The target was the ribosomal protein eL8/eL30/eS12/Gadd45 domain-containing protein from Selenomonadaceae.

Target sequence: MNEQKIFNLLGMAQRAGRIASGDFAVTKAVEGKKARLLLVAKDASEETRKRYRQLAAKAKIELFYLGDRELLGHCIGKDFRAVAAVLDAGFANAIAKHCRSDSDTGVD

Starting nanobody (VHH), numbered sequentially along the chain: QLQLVESGGGLVQAGGSLRLSCTASGSPFVMGWFRQGPGKEREFVAVIEWDSGDSYYVDSVKGRFTISRDNAKNTLYLQMNSLKSEDTAVYYCAAAKFSRNRVSIYWGKGTRVTVSS

In silico complex, binder last:
């Protein structure tokens, strides 16, 4: 489905060195103004979701919920990941385009 | 195992053109070109979504390079125009395939492009 397209792009971006994942690396990427897009697992805790919504809003970065922690981690070659940041504008734009399409099917 | 074979590299004068090809042994969902210049890390060049043909480029090649594909031949192309010495690199074809809840990335062995002044 559309998530498969997003995960393929995410995996490619990881191999391009354009993904930061996990709390420490993502926070550093946002604070260093390198993060272009945030992706948060749908099964992340409410505390985690709130933290990254606030971080993204402050930095004026789009944020989308995607998959679960296992799927998000596995698609970028890791175990479990609640959060990932896309560090490249091209990949971020491509992924966000698909994310916006998915969220429009039953929301807004 | 998806296999990727690049061709089309060579020596070209600055301002010239080359067309790279990459033949895939299967049906990828996302393909792209990366490059690694002397003493540099491998960098993203262009990516194409196989079904739609939608494509995205790193800024330094926008307007000069065109990624495309031929579905019937499972072949990815990179048309490189207005080449600069900075484009000198080994160019790698890459493909992403999602299955069994993970993404596998496949790489070719690369084709060398040298741009002389």

However plausible, the structures and binding effects described here were computed, not measured.

V30L with G32I: a far worse binder, by prediction. Binder Val30 had rested against the target's helical Asn8, Leu9 and Met12, while binder Gly32 only grazed Met12. The mutant could not be placed on the target with confidence, so there were no new contacts to read. The added bulk may have crowded this surface or disturbed the nanobody's fold, and the starting design remained the running best.

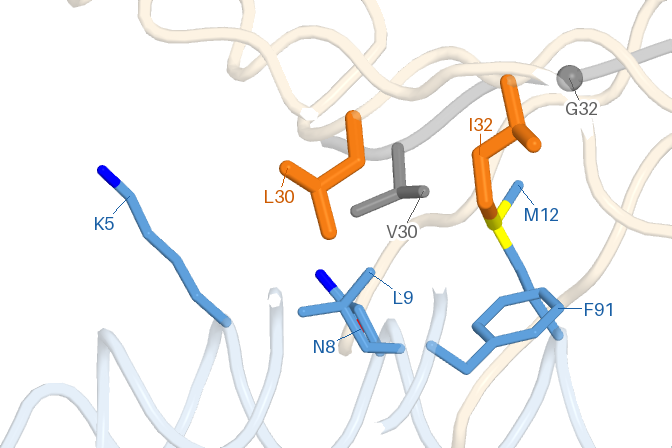
V30L and G32I, with old side chains in gray, new ones in orange, and target residues including Asn8, Leu9 and Met12 in blue. Each close-up shows one of several predicted models, with close polar atoms joined by dashes; some don't hold up in repeat predictions, and the text doesn't count them.

Carrying A96Y, the binder was predicted to bind far worse than the running best. Binder Ala96 had sat against target Asn8. The tyrosine kept that contact, reached target Gly11 and hydrogen-bonded to the backbone of target Cys75. Other contacts shifted, and the losses included binder Phe34 against target Ala16 and the salt bridge from binder Asp54 to target Lys97. Making room for the ring probably unsettled the wider interface, and Ala96 was kept.

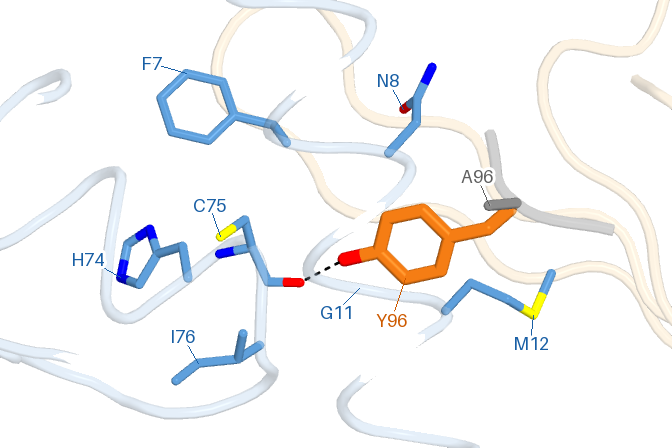
A96Y with target residues including Asn8, Gly11 and Cys75.

The N101R variant was likely, in the model, to bind the target more avidly than the running best. Binder Asn101 had touched only target Leu71. Arginine preserved that contact and added salt bridges to target Asp68, in a loop, and Glu70, in a helix. Its long, positively charged side chain appeared to suit this acidic patch, and N101R was carried forward.

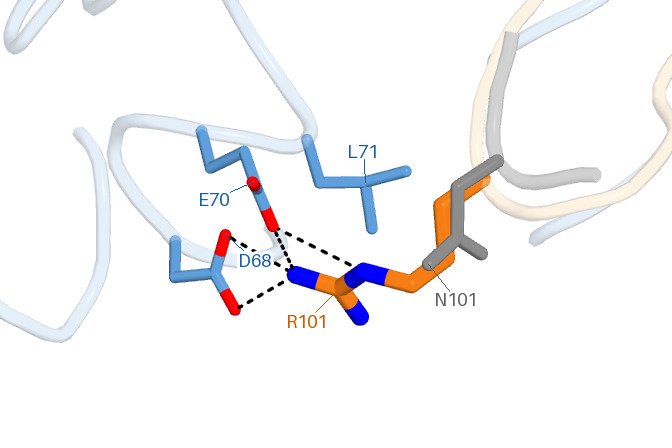
N101R with target Asp68, Glu70 and Leu71.

What G32P with R101I produced was far weaker predicted binding. No reliable arrangement of the complex emerged. Isoleucine could not have replaced the salt bridges from binder Arg101 to target Asp68 and Glu70, and proline at binder position 32, near target Met12, may have distorted a framework strand. The two effects could not be separated, and neither mutation was kept.

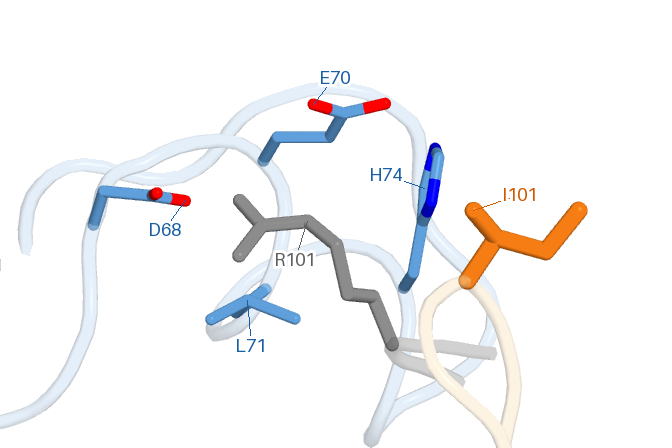
R101I with target Asp68, Glu70, Leu71 and His74.

A94F in the binder, when compared with the running best, produced much looser modelled binding. Like the alanine, the phenylalanine lay against target Met12, which binder Ala96 now touched too. However, binder Glu49, Tyr56 and Trp107 lost their contacts with target Leu9, Gly90 and Arg15, respectively. Such scattered losses suggested that the ring wedged the surfaces apart, and the mutation was dropped.

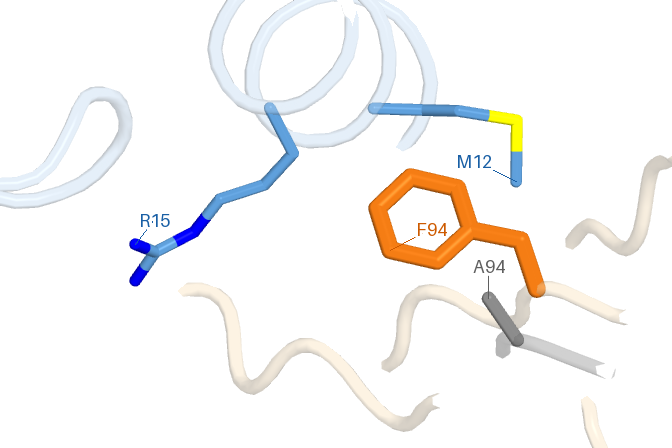
A94F with target Met12 and Arg15.

Next under evaluation was I105D, and the result was a looser predicted binder than the running best. Binder Ile105 had leaned on target Arg15, and the aspartate kept that contact while adding a salt bridge. Meanwhile, binder Phe98 came away from target Cys75, and binder Val103 from target Gly11. The charge pair apparently did not repay the lost packing and the cost of stripping water from a carboxylate, so Ile105 stayed.

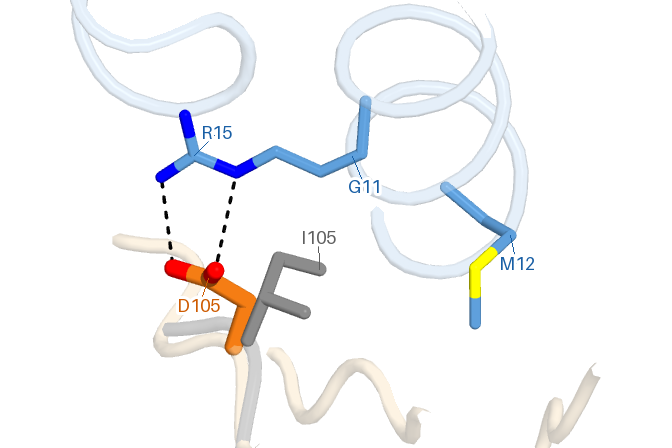
I105D with target Gly11, Met12 and Arg15.

K97D: essentially no change in predicted binding. Binder Lys97 had only brushed target Asn8, whereas the aspartate hydrogen-bonded to it through its own backbone. Such a bond needs no particular side chain, which may explain why reversing the charge mattered so little. The running best retained its lysine.

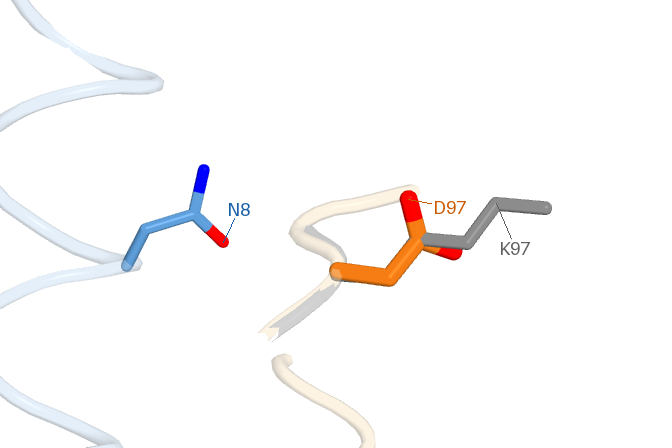
K97D with target Asn8.

Carrying V103Y and I105V, the binder was expected to bind far worse than the running best. Binder Val103 had nestled among target Phe7, Gly11 and Cys75. The tyrosine still touched the latter two and hydrogen-bonded to the Gly11 backbone but gave up Phe7, while binder Val105 maintained the contact with target Arg15. Binder Ala96 also parted from target Asn8, and binder Arg102 from target His74. The tyrosine's bulk was a plausible cause, though it was not tested alone, and both mutations were discarded.

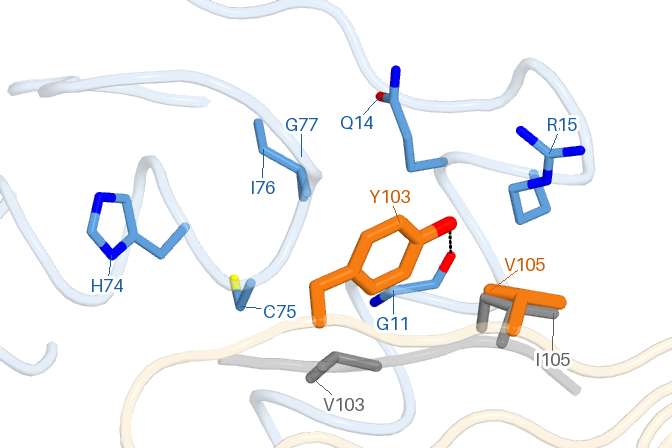
V103Y and I105V with target residues including Gly11, Arg15, His74 and Cys75.

The E49A variant was predicted to bind the target less avidly than the running best. Binder Glu49 had lain against target Leu9 and His98 and hydrogen-bonded to the histidine. Alanine made no lasting contact with the target. Spanning these two helices seemed to need a longer side chain with a polar tip, and Glu49 was retained.

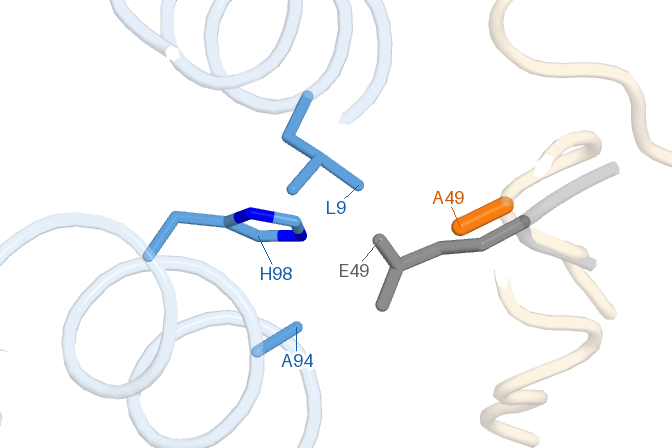
E49A with target Leu9, Ala94 and His98.

What F98Y with I105E produced, where the target was concerned, was weaker computed binding. The tyrosine reproduced the contacts of binder Phe98 with target Gln4, Phe7, Leu71 and Cys75, along with its backbone hydrogen bond to target Asn8. The glutamate added a salt bridge to target Arg15, but binder Ala94, Ala96 and Val103 lost touch with target Met12, Asn8 and Gly11, respectively. The resemblance to I105D pointed toward the acidic residue without clearing the tyrosine, and neither was kept.

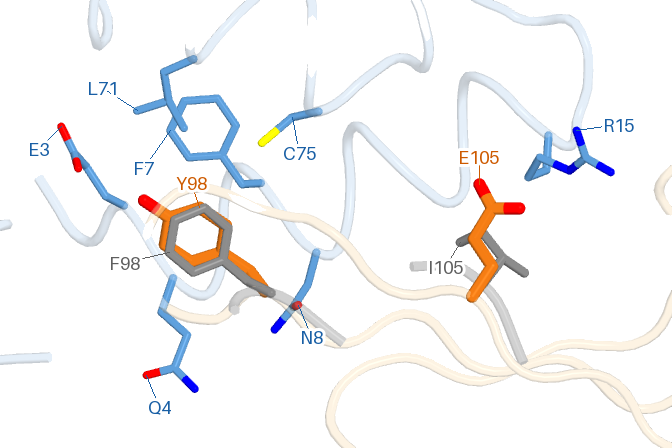
F98Y and I105E with target residues including Gln4, Phe7, Arg15, Leu71 and Cys75.

D51E and F98S in the binder, compared with the running best, produced looser predicted binding. Binder position 51 formed a salt bridge with target Lys5 whichever acid it held. Binder Ser98 hydrogen-bonded to target Gln4 and Asn8 but lacked the ring's packing against target Phe7, Leu71 and Cys75, and binder Val103 slipped off target Gly11. Uncovering that hydrophobic patch seemed the likelier cause, although the mutations were tested only together. Both were set aside.

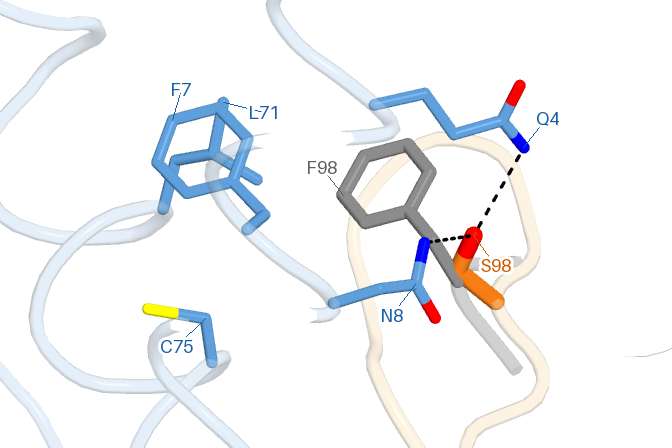
F98S with target Gln4, Phe7, Asn8, Leu71 and Cys75.

It was M31L with V103T that was evaluated next, and the result was a tighter predicted binder than the running best. Binder residue 31 scarcely reached target Met12 as either methionine or leucine. Binder Thr103 stayed against target Gly11 and Cys75 and exchanged valine's packing with target Phe7 for a hydrogen bond to its backbone, while binder Phe98 lost contact with Cys75. A hydroxyl on a valine-sized side chain may have suited this snug site, but Leu31 could also have helped from within the nanobody. Both mutations joined N101R in the running best.

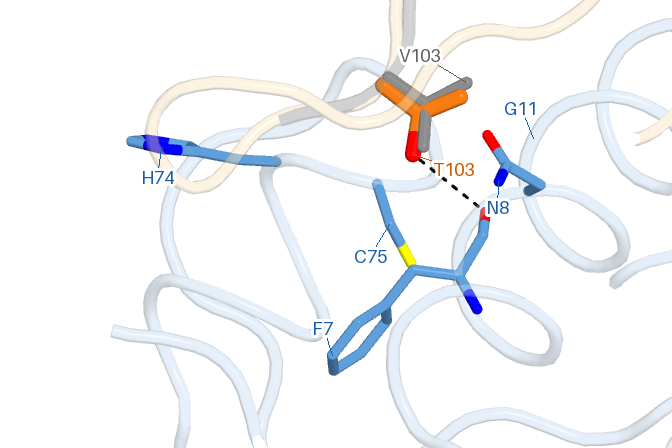
V103T with target residues including Phe7, Gly11 and Cys75.

F29D with R101K: no appreciable change in modelled binding. Binder Phe29 had rested on target Asn8. The aspartate hydrogen-bonded to that residue instead and engaged target Lys5 through packing, a salt bridge and a backbone hydrogen bond. Binder Lys101 still touched target Leu71 but lacked arginine's salt bridges to target Asp68, Glu70 and Asp108, the last of which had appeared in the running best. Binder Thr103 also left target Gly11. Gains at one site may have offset losses at the other, and neither mutation was adopted.

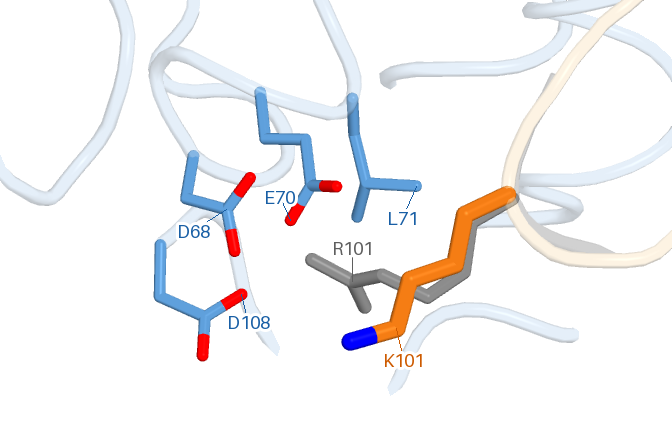
R101K with target Asp68, Glu70, Leu71 and Asp108.

Carrying R101H and T103R, the binder was computed to bind far worse than the running best. Binder His101 held no stable contact, leaving the target's acidic patch unpaired. Binder Arg103 abandoned threonine's site at target Phe7, Gly11 and Cys75 to lie against target His74 and hydrogen-bond to its backbone, while binder Arg102 lost its hold on that histidine. The loop appeared to have rearranged, perhaps because arginine was too long for position 103. The running best was unchanged.

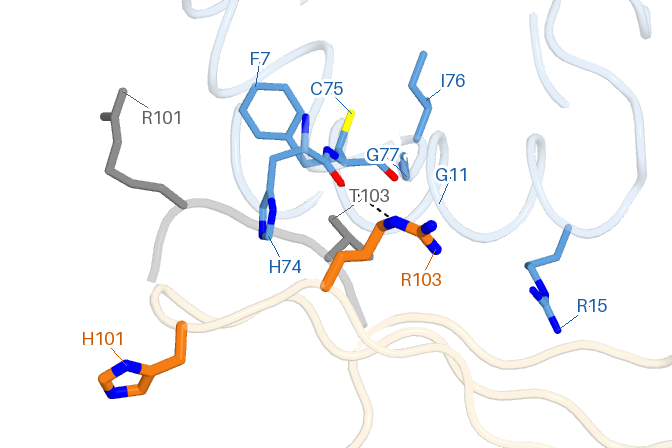
T103R and R101H with target residues including Phe7, Gly11, His74 and Cys75.

The variant with R101L and T103P was expected to bind the target far less avidly than the running best. Binder Leu101 made none of arginine's salt bridges and merely skimmed target His74, from which binder Arg102 again detached. Binder Pro103 lost threonine's hydrogen bond and packing with nothing steady in their place. Removing the charge and constraining the backbone could each have helped release the loop, and the pair was not kept.

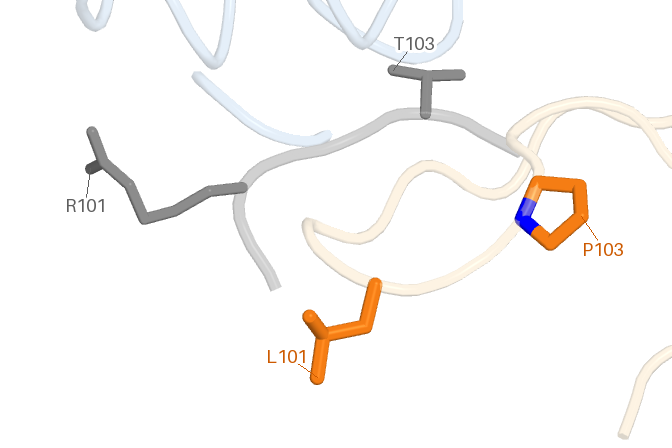
R101L and T103P, with the old binder laid onto the new pose and no target residue near enough to draw.

What V30S with A95W produced was far weaker predicted binding. Binder Val30 had fitted against target Asn8, Leu9 and Met12, which serine hardly reached. Binder Ala95 had been marginally in touch with Met12, and tryptophan found no consistent target contact. Binder Val47 picked up a contact with Met12, but binder Ala94 lost its own, and binder Ile105 lost one with target Gly11. Reduced hydrophobic packing, strain from the tryptophan, or both could have been responsible, and neither mutation was retained.

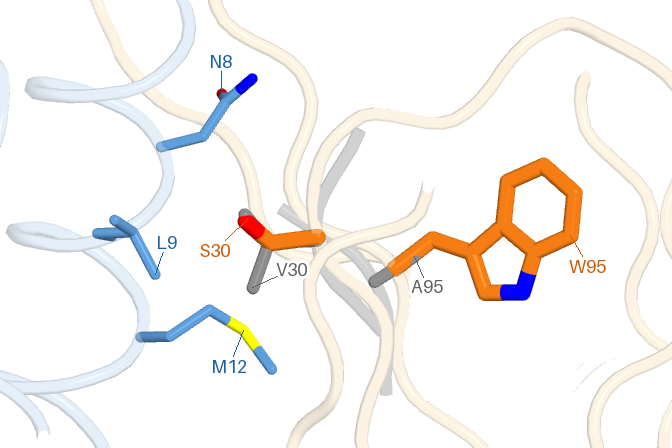
V30S and A95W with target Asn8, Leu9 and Met12.

The best design overall carried M31L, N101R and V103T. It had a confidently modelled interface and was predicted to bind far better than the starting nanobody.

Final sequence: QLQLVESGGGLVQAGGSLRLSCTASGSPFVLGWFRQGPGKEREFVAVIEWDSGDSYYVDSVKGRFTISRDNAKNTLYLQMNSLKSEDTAVYYCAAAKFSRRRTSIYWGKGTRVTVSS

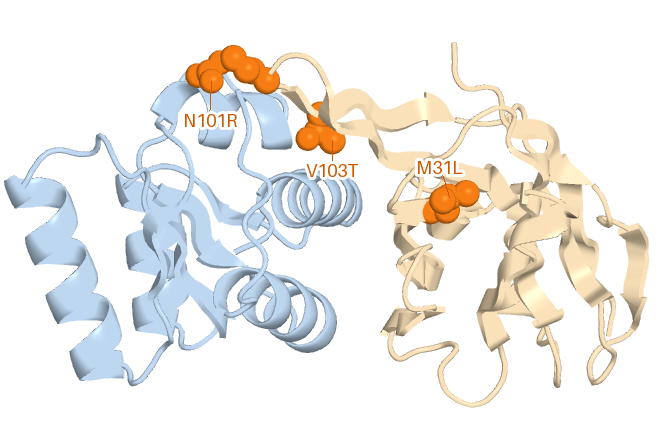
The whole final complex, with the target in pale blue, the binder in pale orange and the side chains changed by M31L, N101R and V103T as orange spheres.

The predictions favored a binder that lay close along the target helix from Gln4 to Ala16. Compact nonpolar side chains at binder Val30, Ala94 and Ala96 covered the region of target Asn8, Leu9 and Met12, and an aromatic ring at binder position 98 spanned target Phe7 and Leu71. Binder position 103 was best kept small, with threonine, tested alongside Leu31, bonding to the backbone of target Phe7. Binder Phe34, Phe44, Tyr56 and Trp107 supplied further packing but were never varied.

Around this core, the predictions favored arginine at binder position 101 for target Asp68, Glu70 and Asp108, glutamate at binder position 49 for target Leu9 and His98, and isoleucine over an acid at binder position 105. They disfavored large rings at binder positions 94 and 96. On the less direct evidence of paired mutations, they also argued against replacing binder Val30, Gly32 or Ala95 as tried here, removing the ring at 98, or placing tyrosine, arginine or proline at 103. An added hydrogen bond or salt bridge seldom improved predicted binding when the surrounding packing was lost.